Nanobody substitutions against UPF0122 protein E5Z56_06135

The target is UPF0122 protein E5Z56_06135 from Ruminococcus.

Target sequence: MEKNIENSLLLDFYGELLTDKVRYATEMYYNDDLSLSEIADDMGITRQGVRDLIKRAEGNLQTFEEKLGLHKRFVETQEGLSKLKKSLEETKCVLDKEDKSSVIAKVDEMTLVVNELLNQE

Starting nanobody, numbered sequentially: DVQLVESGGGSVQAGGSLRLSCAASGKISGIVAMGWFRQAPGKEREGVAAGFTLSDRTYYADSVKGRFTVSLDNAENTVYLQMNSLKPEDTALYYCAALRPVRLSLGSARTYVYWGQGTQVTVSS

Structure prediction before any mutation:
């Protein structure tokens, strides 16, 4: 079974919604990077049993994201924050040239991004 | 931390109604969703319904659509579940949950989930 990076990220958002046994196996697989055989030895069950727990978790994680969208919201906020960081750096460059109208325009752009982020959250 | 206090469970005949409530207290800043899960004997816990604190979005499991209504009172930090047209299959322990995502860095986050103690709903035929 091949580890999916997206499922690893979804575990950060929804791992606490999984049942204890399913979560335990899935965290060892993704967070601790253990093999199915190592997890099976630790849990006292078969390798196939571990595979079944992880497959169930992956389905649940995908369903949670479909319904709740917390990862999507996180990515959108990350994009907005990155845009703000870039605009702040550009504003510092414009300030060295003493161009007041350009600085005001940059601040207005940042305000729009902030308002958009507030509406998402 | 966050404490969730549930109420409204009980026994009812099929076709009846119950209203569950769950009040959140403590460090409630940053809770983006509150909702209900249920677990019947011998079954896995399943999501029932959820509402969002900053929008009118709601979620319902297919098995309860049209019968259950979730609502969220942001002023009282309380989520409600109105359960109508109850069936014996709705018999379960109902848990309130609150989701608080926390950004740890620009590219890293974690969601903390807080659970209530559960309230029993029993629907007799």
């Amino acid at each position: 079974m091949e580890k999916n990076i997206e499922n690893s990220l979804l575990l950060d958002f929804y791992g606490e919604l999984l049942t204890d046994k399913v979560r335990y196996a899935t965290e060892m697989y993704y967070n601790d990077d253990l093999s199915l055989s190592e997890i099976a030895d630790d849990m006292g069950i078969t390798r196939q049993g571990v595979r079944d727990l992880i497959k169930r978790a992956e389905g649940n994680l995908q369903t949670f994201e479909e319904k709740l969208g917390l990862h999507k919201r996180f990515v959108e906020t990350q994009e907005g924050l990155s845009k703000l960081k870039k605009s702040l750096e550009e504003t510092k460059c414009v300030l060295d040239k003493e161009d007041k109208s350009s600085v005001i325009a940059k601040v207005d752009e940042m305000t729009l991004v902030v308002n958009e982020l507030l509406n998402q959250e | 931390d966050v404490q969730l206090v549930e109420s409204g469970g009980g026994s009812v005949q099929a076709g009846g109604s119950l209203r569950l409530s769950c009040a959140a207290s403590g460090k409630i800043s940053g809770i983006v969703a509150m909702g209900w899960f249920r677990q019947a004997p011998g079954k896995e816990r399943e999501g029932v319904a959820a509402g969002f604190t900053l929008s009118d979005r709601t979620y319902y499991a297919d098995s309860v659509k049209g019968r259950f209504t979730v609502s969220l009172d942001n002023a009282e930090n309380t989520v409600y579940l109105q359960m109508n047209s109850l069936k014996p299959e709705d018999t379960a322990l109902y848990y309130c949950a609150a989701l608080r995502p926390v950004r740890l860095s620009l590219g890293s986050a974690r969601t903390y989930v807080y659970w209530g103690q559960g309230t029993q709903v029993t629907v007799s035929s």

All structures and binding effects described here are computed predictions, not experimental results.

1. The first design makes A109→G in the binder's CDR3, where alanine rests against the target's F13 and F74. Predicted affinity decreases, and the starting sequence remains the baseline. The variant has no reliable placement on the target. Losing the methyl group may weaken packing or loosen the loop in this background.

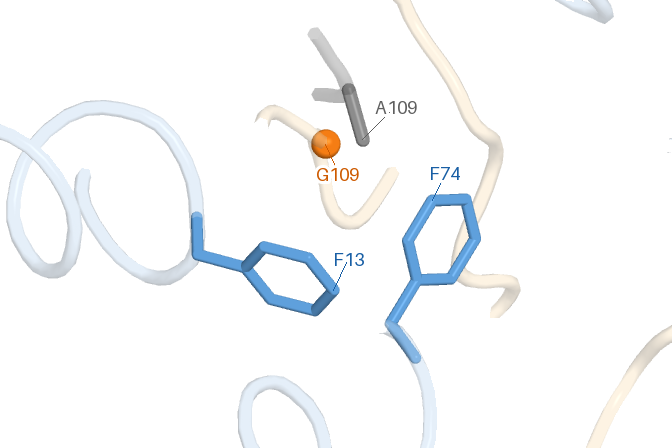
A109→G beside target F13 and F74, with the old side chain in gray, the new one in orange and target residues in blue. Here and below, any dashes link polar atoms that lie close in one sampled model; only those that persist from model to model count as bonds in the text.

2. V113→S changes a CDR3 valine that packs against target E16 and L17 and hydrogen-bonds to E16 through its backbone. The result is a predicted loss, so the baseline stands. No dependable binding geometry emerges. Serine could still offer the backbone bond, which suggests that valine's nonpolar bulk is what is missed.

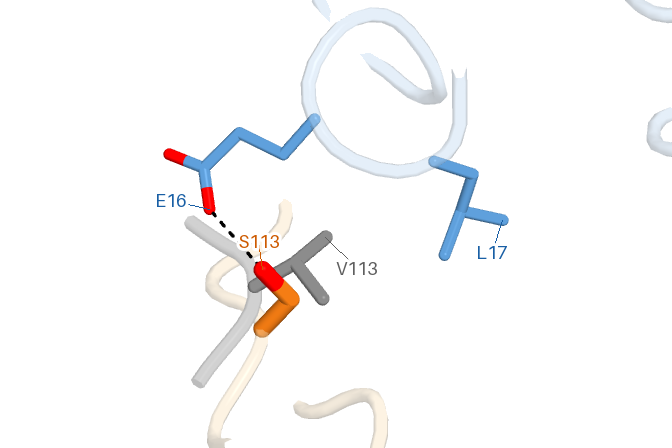
V113→S with target E16 and L17.

3. F52→N and S55→E come together in CDR2. F52 lies against target L68, while S55 has no lasting contact. Predicted affinity increases, and this design becomes the baseline. N52 hydrogen-bonds to the backbone of L68 and packs on target L70, whereas E55 only grazes target R73. Binder A33, A50 and R57 gain packing on those leucines, although binder R103 and L106 each lose a contact. The smaller, polar asparagine may let CDR2 settle closer, but the two substitutions cannot be judged separately.

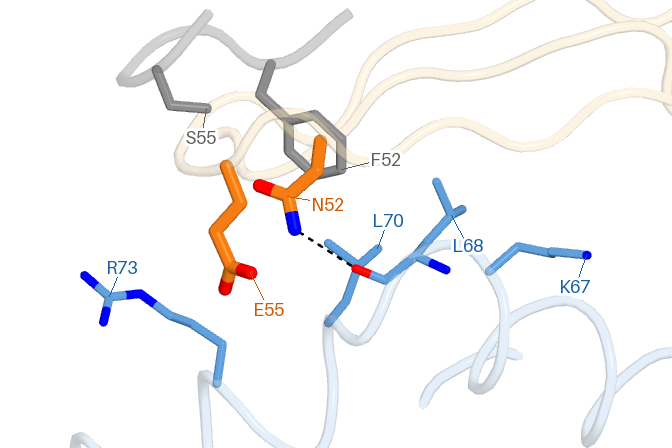
F52→N and S55→E with target K67, L68, L70 and R73.

4. A50→S and G51→W alter adjacent CDR2 positions, where A50 packs on target L68 and G51 lightly brushes it. The pair is predicted to destabilize the complex severely and is dropped. The model cannot place this variant with any certainty. Tryptophan may not fit where glycine sat, and serine brings a hydroxyl to a nonpolar contact, so either could be responsible.

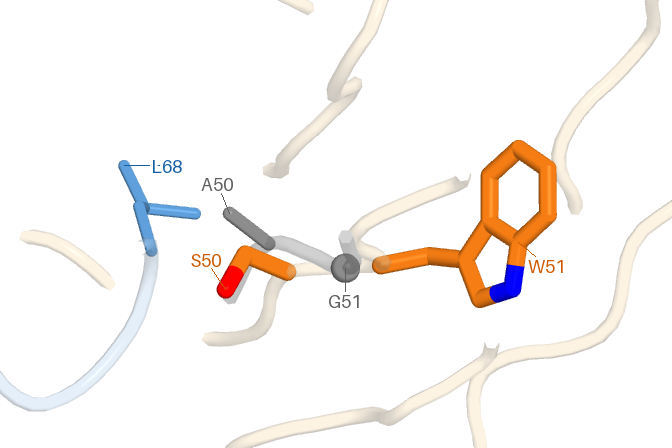
A50→S and G51→W with target L68.

5. L54→I in CDR2 is combined with A109→G. In the baseline, L54 lies against target R73 and A109 against target F74. Predicted affinity rises, and both substitutions are carried forward. I54 keeps the R73 contact, G109 merely skims target D12, F13 and F74, and binder N52 and R103 each give up a contact. These changes do not explain the gain. Since A109→G alone was unfavorable in design 1, either isoleucine outweighs its cost or glycine behaves differently alongside the altered CDR2.

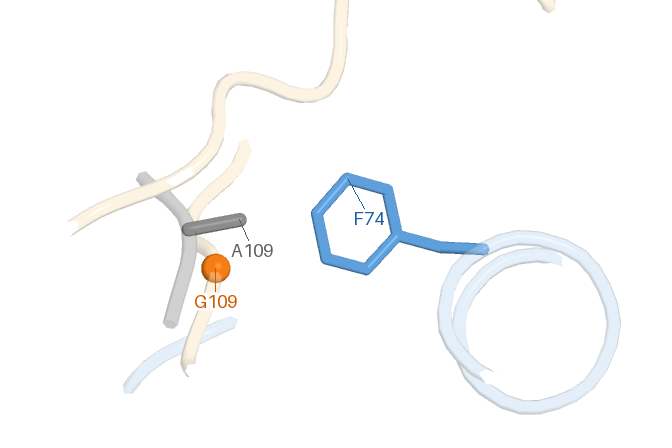
A109→G with target F74.

6. I54→G removes the side chain lying on target R73, and G109→S adds one where glycine skims target D12, F13 and F74. Predicted affinity is essentially unchanged, and design 5 stays the baseline. G54 hardly reaches R73, but binder V32 now packs on that arginine and bonds to it through its backbone. S109 packs on both phenylalanines, and binder N52 regains target L70. The new contacts may offset the missing isoleucine.

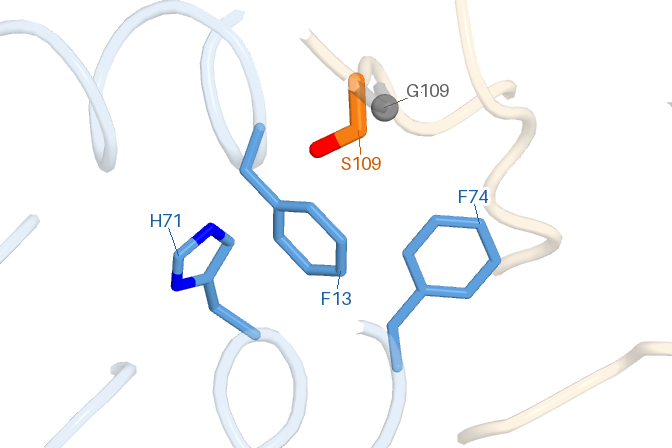
G109→S with target F13, H71 and F74.

7. I54→L restores leucine beside target R73, while P101→V replaces a CDR3 proline that sits against target F13 and F74. Predicted affinity falls, and neither substitution is kept. Both new residues retain the old partners. Binder V32 and N52 gain contacts with R73, but framework R45 loses its hydrogen bond to the backbone of target L17. That lost bond may matter, though the contacts do not show which substitution is costly.

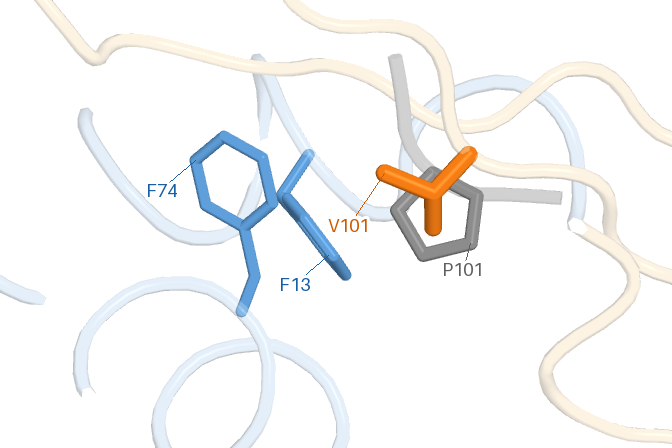
P101→V with target F13 and F74.

8. G51→P changes the glycine at the edge of target L68, and P101→T changes the proline on target F13 and F74. A large predicted loss follows, leaving the baseline in place. No trustworthy model of the complex results. Proline may distort the backbone at 51, and threonine puts a polar group against aromatic rings. Design 4 also replaced G51 and fared poorly, hinting that glycine is needed, although neither design isolates it.

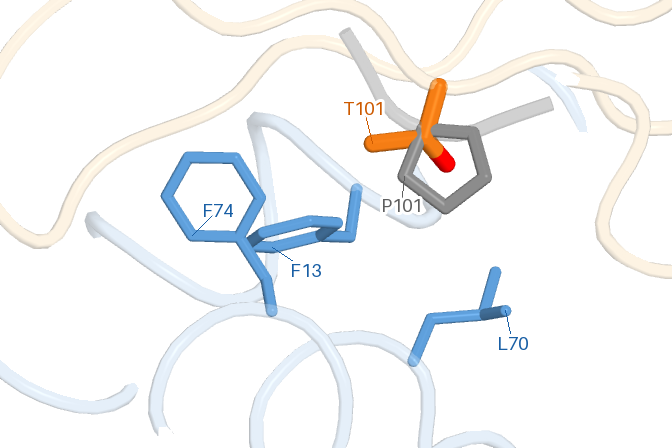
P101→T with target F13, L70 and F74.

9. A33→F enlarges a CDR1 residue that packs on target L70. Predicted affinity decreases sharply, and the substitution is discarded. F33 reaches target L68 as well as L70, but the nanobody shifts. Some contacts form elsewhere, while binder V32 loses L70, A50 loses L68, and N52 loses its bond to the L68 backbone. The ring is probably too large for this space and displaces its neighbors.

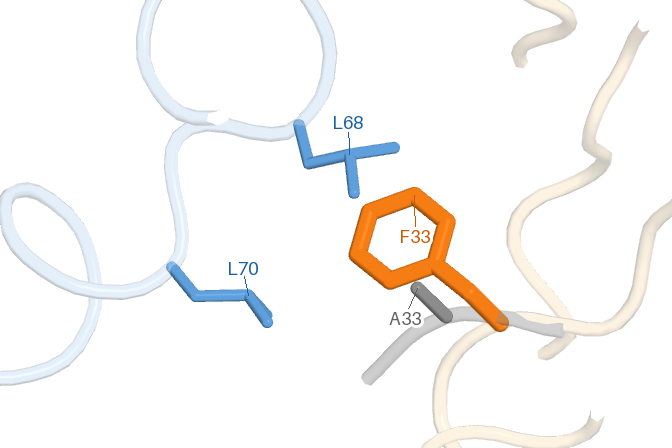
A33→F with target L68 and L70.

10. P101→L is made alone, at the proline that meets target F13 and F74. It is predicted to stabilize the complex and gives the new baseline. L101 packs on the same two rings, and three other CDR3 residues gain packing: L99 on target Y14, R103 on F74 and R110 on target D12. Binder I54 loses its contact with target R73, and T111 loses a backbone bond to F13. Leucine is longer than the valine and threonine tried here, and may fill the aromatic patch better while letting the loop adjust.

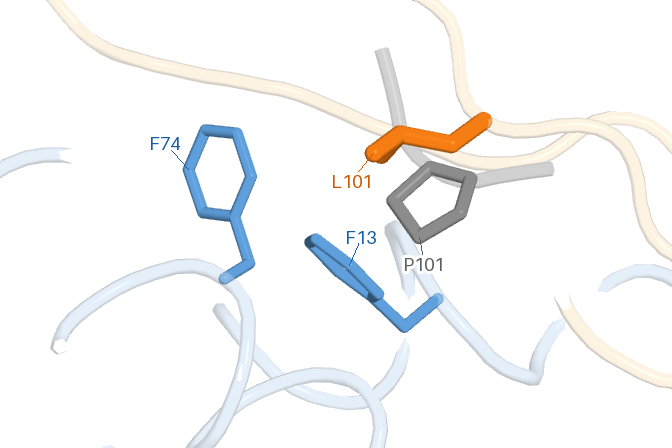
P101→L with target F13 and F74.

11. Y59→W in CDR2 accompanies R103→E in CDR3. Y59 spans target T63, F64, K67 and L68, while R103 packs on target F74 and hydrogen-bonds to Q78. Predicted affinity falls steeply, so design 10 remains the baseline. W59 no longer reaches T63, and E103 only brushes Q78. Also gone are binder F37's packing on F64, R45's bond to target L17 and E55's salt bridge with target R73. Glutamate probably cannot reproduce arginine's reach and hydrogen donation, but the bulkier tryptophan may share the blame.

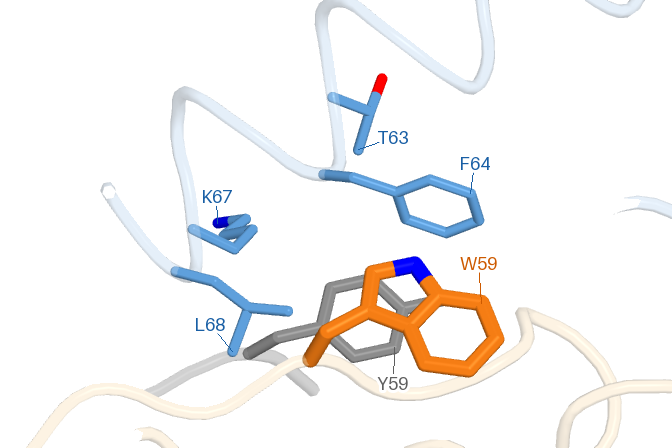
Y59→W with target T63, F64, K67 and L68.

12. L99→F and R103→N both lie in CDR3. L99 contacts target Y14 and L17, and R103 engages target F74 and Q78. Predicted affinity decreases, and the pair is set aside. F99 keeps only L17, N103 scarcely touches F74, and the nanobody moves on the target. New contacts form, but framework F37, E44 and R45 lose their interactions with target F64, R56 and L17, respectively. Crowding at 99 or a shorter reach at 103 could account for the loss.

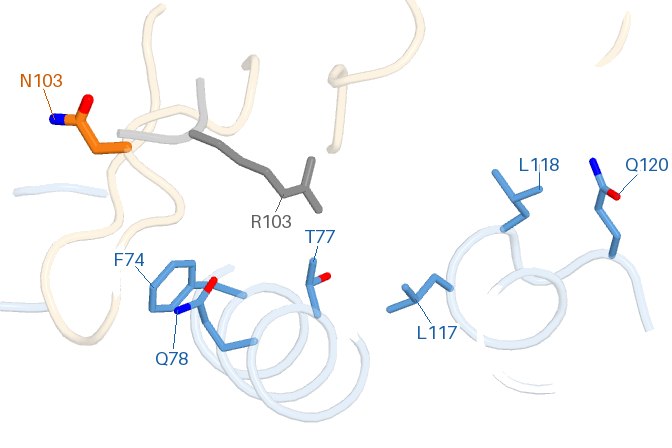
R103→N with target F74, T77, Q78, L117, L118 and Q120.

13. S108→R lengthens a CDR3 residue that makes only glancing contact with target F74. Predicted affinity holds about steady, and the baseline is retained. R108 forms a salt bridge with target D12, while binder E55 loses its bridge to target R73 and L99 loses target Y14. The new ion pair may simply balance those losses.

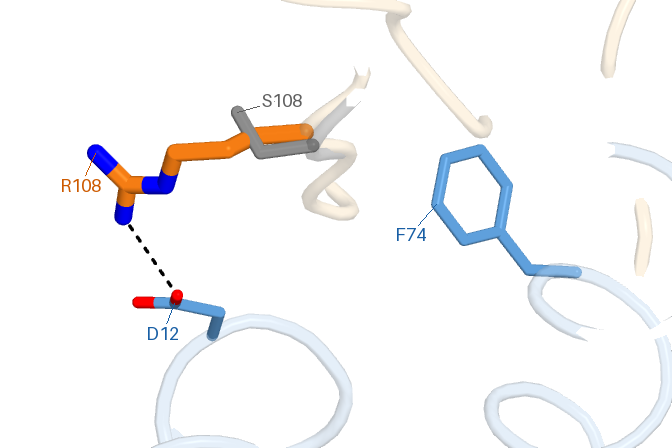
S108→R with target D12 and F74.

14. T58→I in CDR2 is paired with G109→D. Both old residues touch the target only lightly, T58 at K67 and L68, and G109 at D12, F13 and F74. The predicted loss is large, and neither substitution is adopted. The new side chains also make little contact, while binder A33 loses target L70 and R103 loses both F74 and Q78. A carboxylate near acidic D12 and two aromatic rings is plausibly unfavorable, though an effect of I58 cannot be excluded.

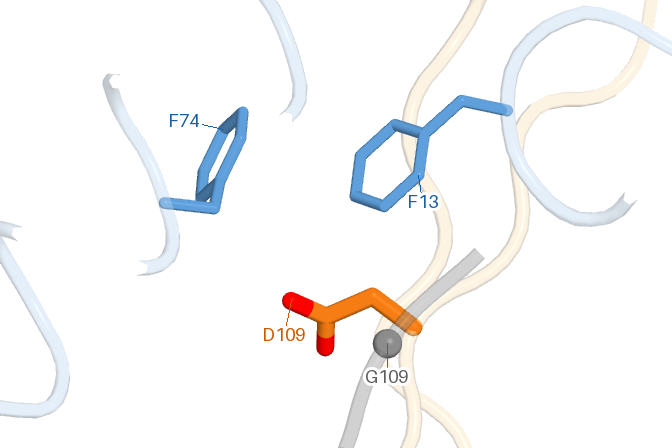
G109→D with target F13 and F74.

15. L99→S and R100→G shrink neighboring CDR3 residues. L99 packs on target Y14 and L17, whereas R100 just grazes target E121. They are predicted to destabilize the complex greatly, and the baseline stays. The variant's position on the target is left uncertain. Losing leucine's hydrophobic contact is a likely cause, and glycine may also make the loop too flexible.

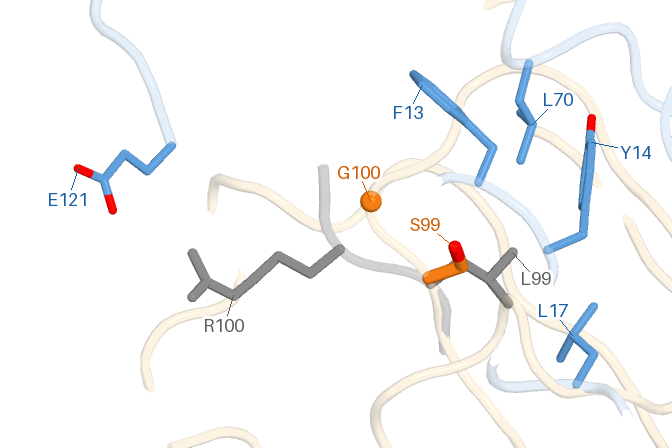
L99→S and R100→G laid onto the earlier design's pose, with target F13, Y14, L17, L70 and E121.

The best overall is design 10, which carries F52→N, L54→I, S55→E, P101→L and A109→G. Its predicted affinity is far higher than that of the starting nanobody, and its interface is modelled with confidence.

Final sequence: DVQLVESGGGSVQAGGSLRLSCAASGKISGIVAMGWFRQAPGKEREGVAAGNTIEDRTYYADSVKGRFTVSLDNAENTVYLQMNSLKPEDTALYYCAALRLVRLSLGSGRTYVYWGQGTQVTVSS

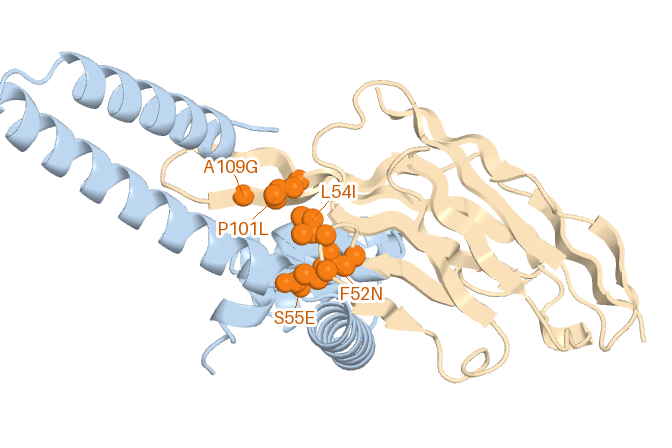
The whole final complex, with the target in pale blue, the binder in pale orange and side chains that differ from the start as orange spheres.

The predictions favor a binder that covers the target's hydrophobic patches with closely fitted side chains. Target F13 and F74 suit leucine at binder position 101, with the long arginine at 103 reaching F74 and Q78. Target L17 is covered by binder F37, L99, V113 and W115, and valine at 113 is preferred to serine. Around target L68 and L70, the best design uses small residues at 33, 50 and 51, asparagine at 52 to bond to the backbone, and tyrosine at 59.

Polar contacts surround this packing. Binder R45, T111 and V113 hydrogen-bond along the target's D12 to L18 stretch, and binder E44, E55 and R110 form salt bridges with target R56, R73 and E16, respectively. A further bridge to target D12 brings no net predicted gain.

The clearest things to avoid are an aromatic ring at binder position 33 and serine at 113. On the weaker evidence of paired substitutions, the predictions also disfavor replacing G51, L99 or R103, or placing an acid at 109, where the value of glycine appears to depend on the rest of the design.